A lone tyrosine gives this site its character. It is the one large aromatic residue on a helical surface made mostly of leucine, alanine and aspartate, beside a loop with exposed backbone. The target is a DSBA oxidoreductase from *Streptomyces*, possibly a single domain of it, and the binder is a 72-residue minibinder. Every structure and outcome below was computed, not measured.

Target sequence: MSETTPPAPVVLDIWCDLQCPDCHQALTDVHALRARYGDRLDVRLRHFPLERHKHAYAAAQAAEEAYAQGVGWPYAEALLARTADLARAGESVLLDVARELGLDAEEFDTALIDGRHLLIVDADQAEGKAIGVTGTPTYVIGDERLDGGKSQEGLRARIEEIADRLVAARG

Starting binder sequence: MKKEKIIRKAKRILKQLSEYNEEIKELVKKSEGESLIDQIEKVLKVYEEKNIPFEYLKKELEKLKKRLKKEQ

A model of the two together, with the target as the first chain:
């Protein structure tokens, strides 16, 4: 009886482009899934910047710096709420969001320039391509890849079915 | 971006690629006495020959090489 050692959480990977409006729409489902499963589900942001989105690579690096400073998901969510502004104004939006969240603006500015997060972003994108990701958002949980690009109708329910099974199997 | 910062970023990218790929690691080690521009050119050749998937790192190395040549 090892009830004092919690089982590892079920992982939900979401390949996102932070300039993508469809990824913004996914946040309602992400919030609901976190509320439902708590510590039993680990929702992870995986970077998949699309070539057509001029500022998506910079946004991905910015999110990694925000994560390093302890404010990962709130930063990504703030950018996703501003995809049109990001498209128009680029890097100034990245810094504005960092300041609004109280991040270290000098370190943040340096991190956007010095390349410290380039490998993490490229590695996520390469892994996404290797498992068949072609658009964003794309969800992976257990053995299943679920495409959420044009429509996310029914996706939360399907993710819940899989998560319930995986959580039960661990528990 | 000043020359010193260009050099530091290029070296950071070469280090990241060396941690990923053993052929690049050995190439960078063997070429330590060469100019940074020459090291980058050799790494980019391996990059293309081995179809390394990190396209953004490749593009950044190409940009930094061009900047270093302008600063000569």
């Amino acid at each position: 009886m090892s009830e004092t050692t919690p089982p590892a959480p079920v992982v939900l990977d979401i390949w996102c482009d932070l300039q993508c409006p469809d990824c913004h729409q996914a946040l309602t489902d992400v919030h609901a899934l976190r509320a439902r499963y708590g510590d039993r589900l680990d929702v992870r942001l995986r970077h998949f910047p699309l070539e057509r989105h001029k500022h998506a690579y910079a946004a991905a690096q910015a999110a990694e710096e925000a994560y390093a400073q302890g404010v990962g998901w709130p930063y990504a969510e703030a950018l996703l709420a501003r995809t049109a502004d990001l498209a128009r104004a680029g890097e100034s939006v990245l810094l504005d969001v960092a300041r609004e969240l109280g991040l270290d603006a000098e370190e943040f500015d340096t991190a956007l320039i010095d390349g410290r997060h380039l490998l993490i972003v490229d590695a996520d994108q390469a892994e996404g391509k290797a498992i068949g990701v072609t658009g964003t958002p794309t969800y992976v949980i257990g053995d299943e890849r679920l495409d959420g690009g044009k429509s996310q109708e029914g996706l939360r329910a399907r993710i819940e079915e899989i998560a319930d099974r995986l959580v039960a199997a661990r528990g | 971006m000043k020359k010193e910062k260009i050099i530091r970023k290029a070296k950071r990218i070469l280090k990241q690629l060396s941690e990923y790929n053993e052929e690049i690691k050995e190439l960078v080690k063997k070429s330590e006495g060469e100019s940074l521009i020459d090291q980058i050119e050799k790494v980019l050749k391996v990059y293309e020959e081995k179809n390394i998937p990190f396209e953004y790192l490749k593009k950044e190395l190409e940009k930094l090489k061009k900047r270093l040549k302008k600063e000569q």

The tyrosine is the target's Tyr57. Nearby lie the target's Leu118, Leu119 and Asp122 on a helix, and the loop from Gly115 to His117. The binder met this surface with helix 1 (Lys9, Arg12, Ile13, Gln16) and with the loop and start of helix 4 (Pro53 to Glu60). Each design below was built on the parent sequence, meaning the best one found up to that point.

## Design 1: position 56

The mutation was Tyr56 to Gly, near the start of the binder's helix 4. Should it be made, the prediction was that recognition of the target would improve. Tyr56 had packed against the target's Tyr57 and Asp122, and its backbone hydrogen-bonded to Asp122. Gly56 lost the packing but kept the backbone bond. The bulky ring was probably not earning its place here. Gly56 entered the parent sequence.

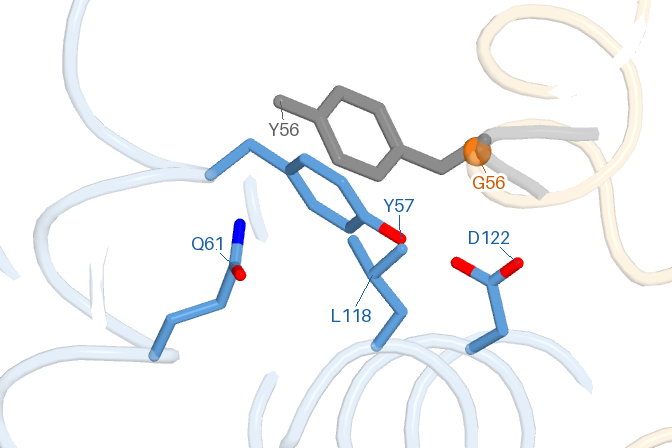
Close-up of Tyr56 to Gly, with the old side chain in gray, the new residue in orange and the target's Tyr57, Gln61, Leu118 and Asp122 in blue. Each close-up shows one of several predicted models, with close polar atoms joined by dashes; the description keeps to bonds found in a majority of the models.

## Design 2: positions 27 and 57

The mutations were Leu27 to Val and Leu57 to Ile. Together, placed in the parent sequence, they were predicted to be favorable to binding. Residue 27, in helix 2, had no steady contact with the target before or after. Ile57 kept Leu57's packing on the target's Leu118, Leu119 and Asp122, along with its backbone hydrogen bond to Asp122. Lys9 also came to rest on the target's Ile113. The contacts hardly explain the gain, and the two mutations were not separated. Both were carried forward.

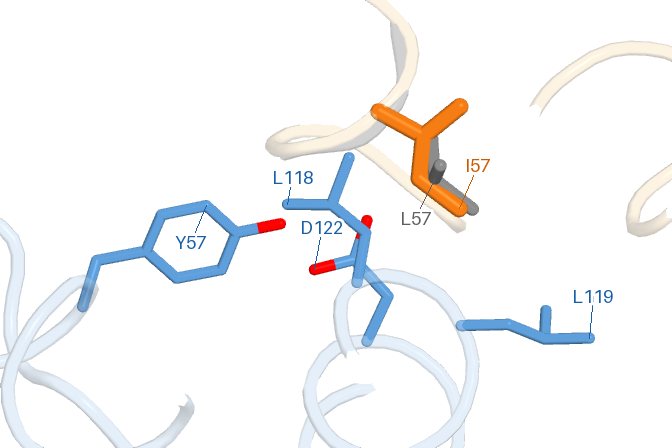
Close-up of Leu57 to Ile, with the target's Tyr57, Leu118, Leu119 and Asp122.

## Design 3: positions 12, 14, 26 and 51

The mutations were Arg12 to Asn, Leu14 to Phe, Glu26 to Lys and Asn51 to Lys. With all four, the binder's engagement with the target was predicted to be enhanced. Only residue 12 touched the target. Arg12 had formed a salt bridge with the target's Asp114, but it also sat close to the target's Arg116, a like charge. Asn12 gave up the salt bridge and kept a side-chain hydrogen bond to the backbone of Asp114. Relief from that repulsion may have helped, though the other three mutations could have contributed. All four joined the parent sequence.

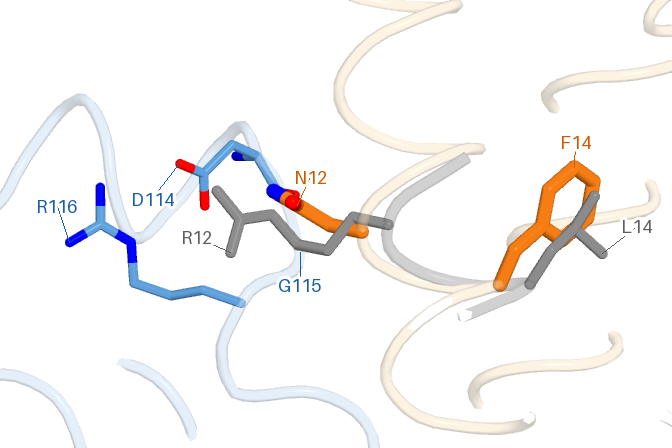
Close-up of Arg12 to Asn and Leu14 to Phe, with the target's Asp114, Gly115 and Arg116.

## Design 4: positions 1, 12, 27 and 57

The mutations were Met1 to Ser, Asn12 to Tyr, Val27 to Leu and Ile57 to Leu, the last two undoing Design 2. Should they be made, recognition of the target was predicted to deteriorate. Tyr12 packed on the target's Asp114 and Arg116 but lost Asn12's hydrogen bond to the backbone of Asp114. Leu57 kept every contact of Ile57. The lost polar contact may have mattered, but the set cannot be untangled. The parent sequence stood.

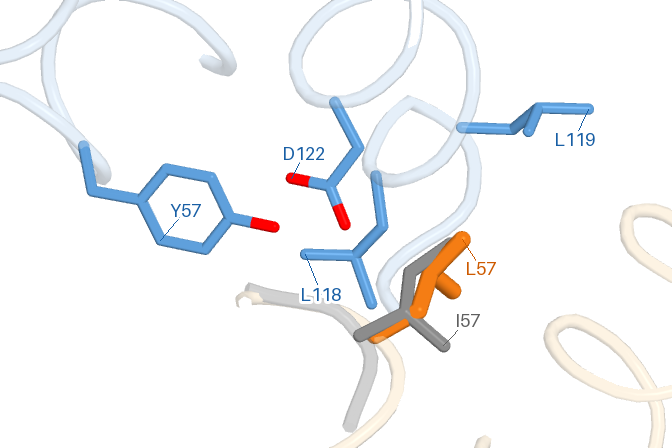
Close-up of Ile57 to Leu, with the target's Tyr57, Leu118, Leu119 and Asp122.

## Design 5: positions 20, 53, 56 and 59

The mutations were Tyr20 to Leu, Pro53 to Trp, Gly56 to Asn and Lys59 to Tyr. In the parent sequence, the set was predicted to be strongly unfavorable to binding. Before the change, Tyr20 packed on the target's Leu119, Pro53 on its Ala126, and Lys59 formed a salt bridge with its Glu51. The model could not place the new binder reliably, so its contacts cannot be read. Tyr59 could not have kept the salt bridge, since it lacks lysine's positive charge. The parent sequence was unchanged.

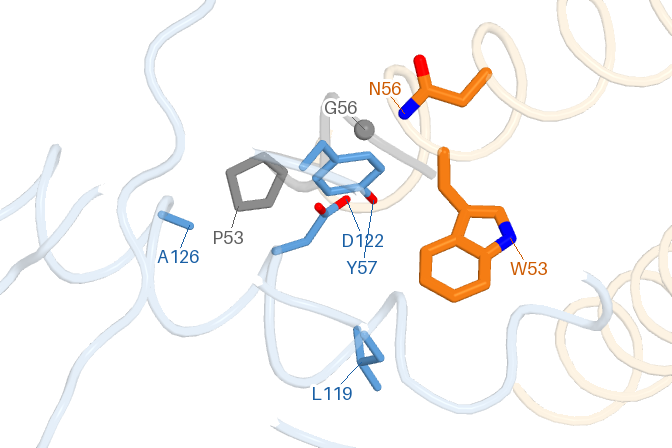
Close-up of Gly56 to Asn and Pro53 to Trp, laid onto the earlier design's pose, with the target's Tyr57, Leu119, Asp122 and Ala126.

## Design 6: positions 5 and 9

The mutations were Lys5 to Gly and Lys9 to Leu, both in helix 1. If the binder took them on, its engagement with the target was expected to be preserved, with little change either way. Lys5 had only grazed the target's Ile113, and Gly5 lost even that. Lys9 had packed on the target's Asp114 and Gly115, while Leu9 kept only Asp114. Lysine's charge was apparently not essential at position 9, at least in this pair. Neither mutation was carried forward.

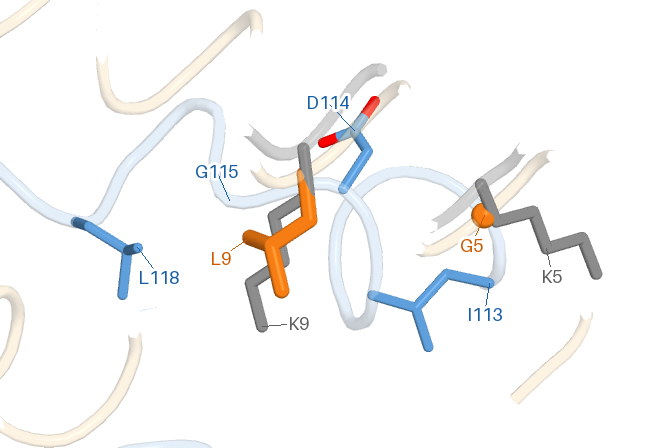
Close-up of Lys9 to Leu and Lys5 to Gly, with the target's Ile113, Asp114, Gly115 and Leu118.

## Design 7: positions 16, 55, 56 and 60

The mutations were Gln16 to Pro, Glu55 to Ile, Gly56 to Gln and Glu60 to Tyr. Should they be made, recognition of the target was predicted to deteriorate badly. The side chain of Gln16 had hydrogen-bonded to the backbone of the target's Gly115 and Leu119; Pro16, with no polar side-chain group, only packed on Leu119. Gln56 now touched the target's Tyr57, and Tyr60 gained hydrogen bonds to the backbone of Ile113 and Gly115. Lys59 lost its salt bridge with Glu51. The loss of Gln16's polar contacts is a plausible contributor, not a proven one. The parent sequence stood.

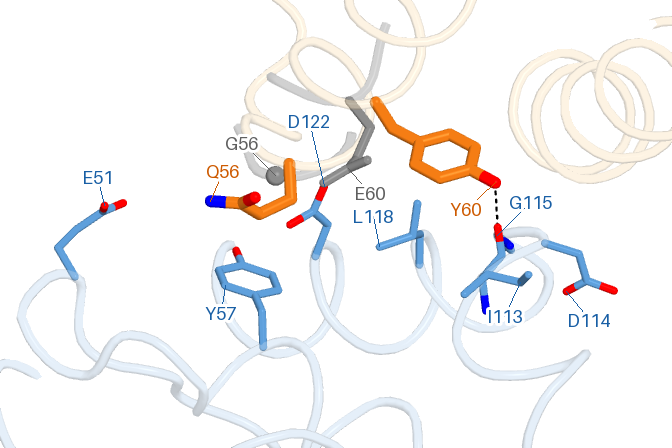
Close-up of Glu60 to Tyr and Gly56 to Gln, with the target's Glu51, Tyr57, Ile113, Asp114, Gly115, Leu118 and Asp122.

## Design 8: positions 13, 20, 55 and 59

The mutations were Ile13 to Leu, Tyr20 to Phe, Glu55 to Gln and Lys59 to Phe. In the parent sequence, they were predicted to be unfavorable to binding. Leu13 still packed on the target's Leu118, but Phe20 merely grazed Leu119. Phe59, being uncharged, could not replace Lys59's salt bridge with the target's Glu51, which may be part of the cost. A new salt bridge from the binder's Arg8 to the target's Asp114 did not make up the difference. Nothing was carried forward.

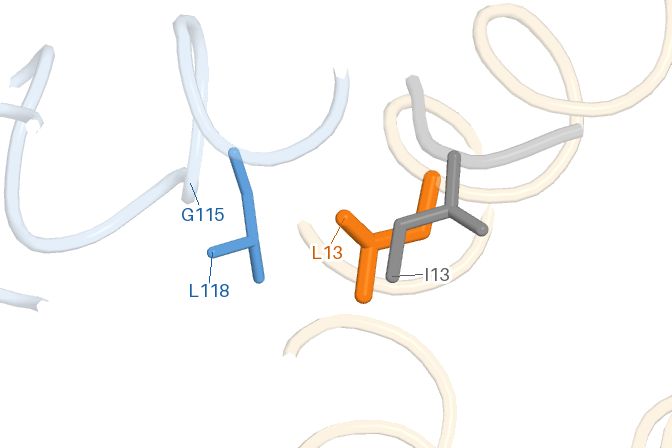
Close-up of Ile13 to Leu, with the target's Gly115 and Leu118.

## Design 9: positions 56 and 57

The mutations were Gly56 to Tyr and Ile57 to Leu, which restored the starting pair. With both, the binder's engagement with the target was predicted to be severely impaired. Tyr56 packed on the target's Tyr57 and Leu118, and both backbone hydrogen bonds to Asp122 survived. Leu57 lost its packing on Asp122. The added tyrosine contacts evidently did not compensate, and the contacts alone do not account for so large a drop. The parent sequence kept Gly56 and Ile57.

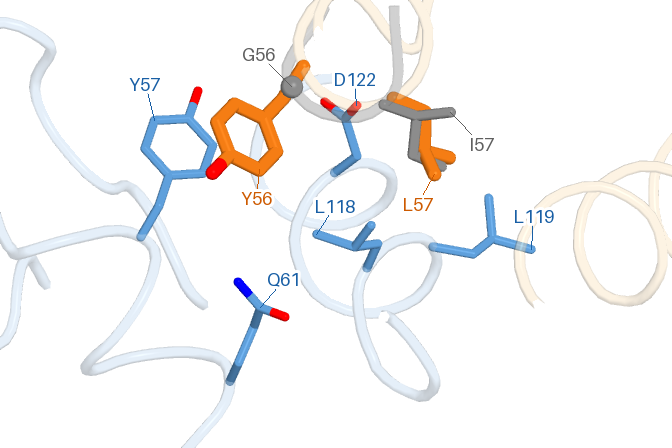
Close-up of Ile57 to Leu and Gly56 to Tyr, with the target's Tyr57, Gln61, Leu118, Leu119 and Asp122.

## Design 10: positions 20 and 60

The mutations were Tyr20 to Phe and Glu60 to Leu. Should they be made, recognition of the target was predicted to deteriorate. Leu60 packed on the target's Leu118 just as Glu60 had. Phe20, however, lost Tyr20's steady contact with Leu119. Phenylalanine lacks tyrosine's polar hydroxyl, which may matter here, but the pair was not separated. The parent sequence stood.

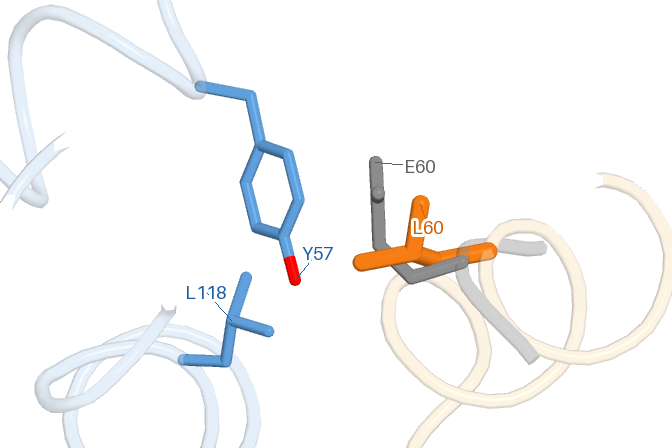
Close-up of Glu60 to Leu, with the target's Tyr57 and Leu118.

## Design 11: positions 17, 54, 56 and 57

The mutations were Leu17 to Val, Phe54 to His, Gly56 to Leu and Ile57 to Trp. In the parent sequence, they were predicted to be strongly unfavorable to binding. Phe54 had packed on the target's Leu119, Asp122, Ala123 and Ala126; His54 kept only Asp122. Trp57 kept Leu118 but lost Leu119 and Asp122. Leu56 gained several neighbors, including the target's Pro49 and Gln125. Histidine is more polar than phenylalanine, so it probably suited the greasy patch less well. No mutation was kept.

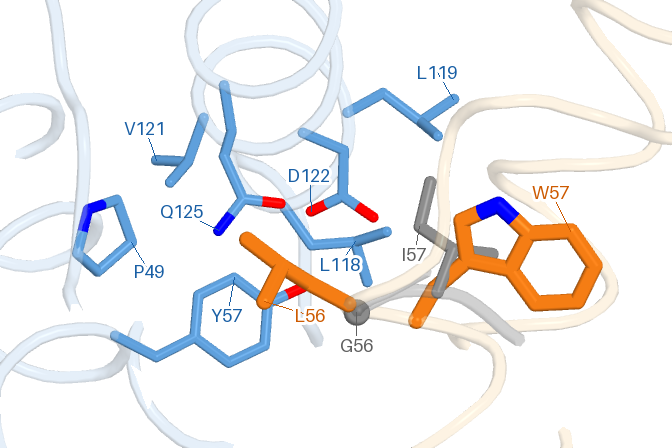
Close-up of Ile57 to Trp and Gly56 to Leu, with the target's Pro49, Tyr57, Leu118, Leu119, Val121, Asp122 and Gln125.

## Design 12: positions 9, 13, 17 and 57

The mutations were Lys9 to Phe, Ile13 to Phe, Leu17 to Ile and Ile57 to Phe. If the binder took them on, its engagement with the target was predicted to be severely impaired. In the parent sequence, Ile13 packed on the target's Leu118, and Ile57 on Leu118, Leu119 and Asp122. No trustworthy arrangement emerged for the new binder, so the fate of these contacts is unknown. Three added aromatic rings may have been too bulky for the interface. The parent sequence was unchanged.

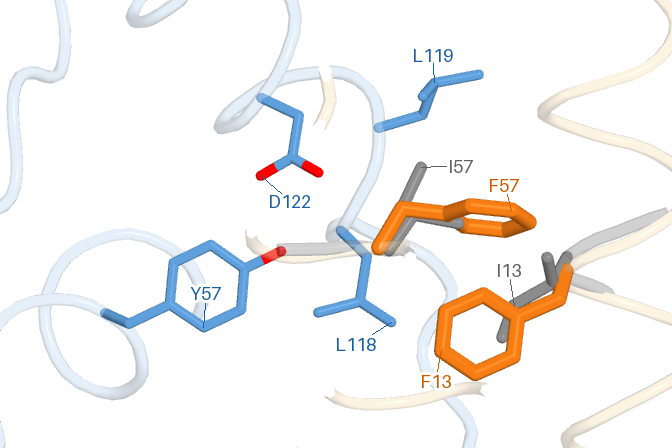
Close-up of Ile57 to Phe and Ile13 to Phe, with the target's Tyr57, Leu118, Leu119 and Asp122.

## Design 13: positions 12, 20, 55 and 57

The mutations were Asn12 to Gln, Tyr20 to Leu, Glu55 to Asn and Ile57 to Leu. Should they be made, recognition of the target was predicted to deteriorate badly. Gln12 lost Asn12's hydrogen bond to the backbone of the target's Asp114 and packed on Arg116 instead. Leu20 still packed on Leu119, while Leu57 lost Asp122. Gln12 is as polar as asparagine but longer, so size may count at that position. The parent sequence stood.

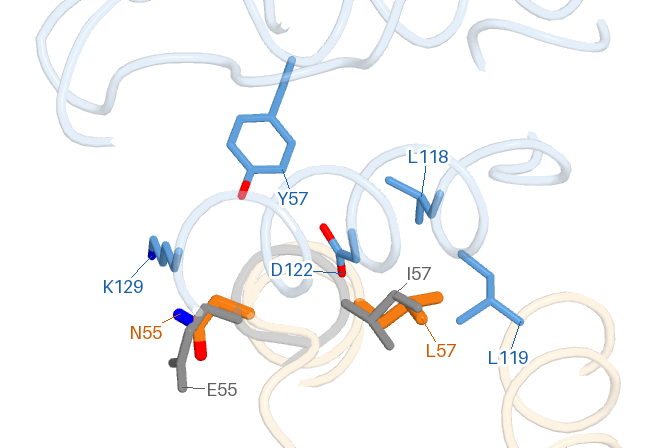
Close-up of Ile57 to Leu and Glu55 to Asn, with the target's Tyr57, Leu118, Leu119, Asp122 and Lys129.

## Design 14: position 13

The mutation was Ile13 to Tyr, made alone. In the parent sequence, it was predicted to be unfavorable to binding. Tyr13 kept the packing on the target's Leu118 and added Gly115, while Arg8 gained a salt bridge with Asp114. In exchange, Lys9 lost Gly115 and Ile57 lost Asp122. The larger side chain probably disturbed its neighbors' fit. Ile13 stayed.

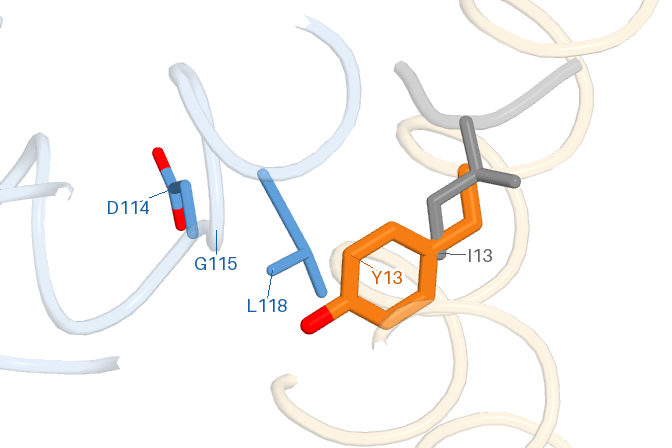
Close-up of Ile13 to Tyr, with the target's Asp114, Gly115 and Leu118.

## Design 15: positions 32, 55, 56 and 57

The mutations were Glu32 to Pro, Glu55 to Asp, Gly56 to Tyr and Ile57 to Leu. With all four, the binder's engagement with the target was predicted to be severely impaired. Tyr56 again packed on the target's Tyr57 and Leu118, Leu57 kept all of Ile57's contacts, and Asp55 gained a backbone hydrogen bond to Asp122. Pro32 touched nothing. The contacts do not explain the result. The parent sequence stood.

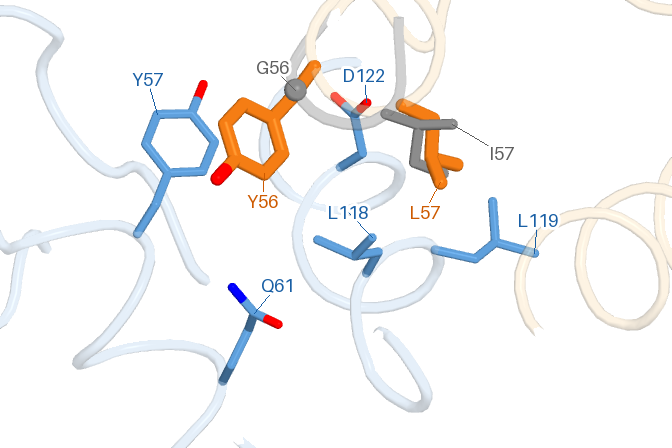
Close-up of Ile57 to Leu and Gly56 to Tyr, with the target's Tyr57, Gln61, Leu118, Leu119 and Asp122.

## The best sequence

The best binder was the one reached in Design 3, carrying Asn12, Phe14, Lys26, Val27, Lys51, Gly56 and Ile57. It was predicted to bind far better than the starting sequence.

Final binder sequence: MKKEKIIRKAKNIFKQLSEYNEEIKKVVKKSEGESLIDQIEKVLKVYEEKKIPFEGIKKELEKLKKRLKKEQ

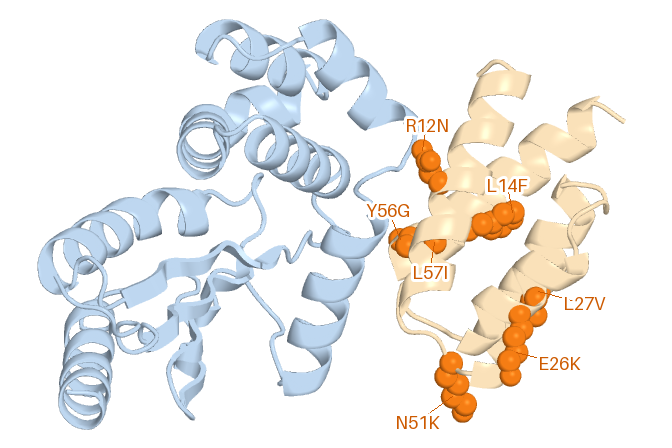
The whole final complex, with the target in pale blue, the binder in pale orange and the side chains that differ from the start as orange spheres.

## What this target wants from a binder

The predictions favored glycine at position 56. Removing the tyrosine helped on its own, and every design that put a larger residue there fared far worse, though always with other mutations alongside. Contact with the target's Tyr57 was therefore no guarantee of a better design.

Against the target's Leu118, Leu119 and Asp122, they favored compact, greasy side chains. Ile13 has the clearest support, since tyrosine was worse there by itself. Ile57 was never tested alone, but no design that replaced it did better. Phe54 and Pro53 cover the patch around Ala126, and the one design changing each fared far worse.

Along the loop, polar side chains that reach the target's backbone looked useful: Asn12 at Asp114, and Gln16 at Gly115 and Leu119. Tyr20 beside Leu119 and Lys59 opposite Glu51 also seem worth keeping, although both were changed only in groups. Position 9 looked more forgiving, as leucine was tolerated there together with Gly5.

What to avoid, on these predictions, is bulk at position 56 or 13, the loss of polar contacts along the loop, and the assumption that more contact means better binding.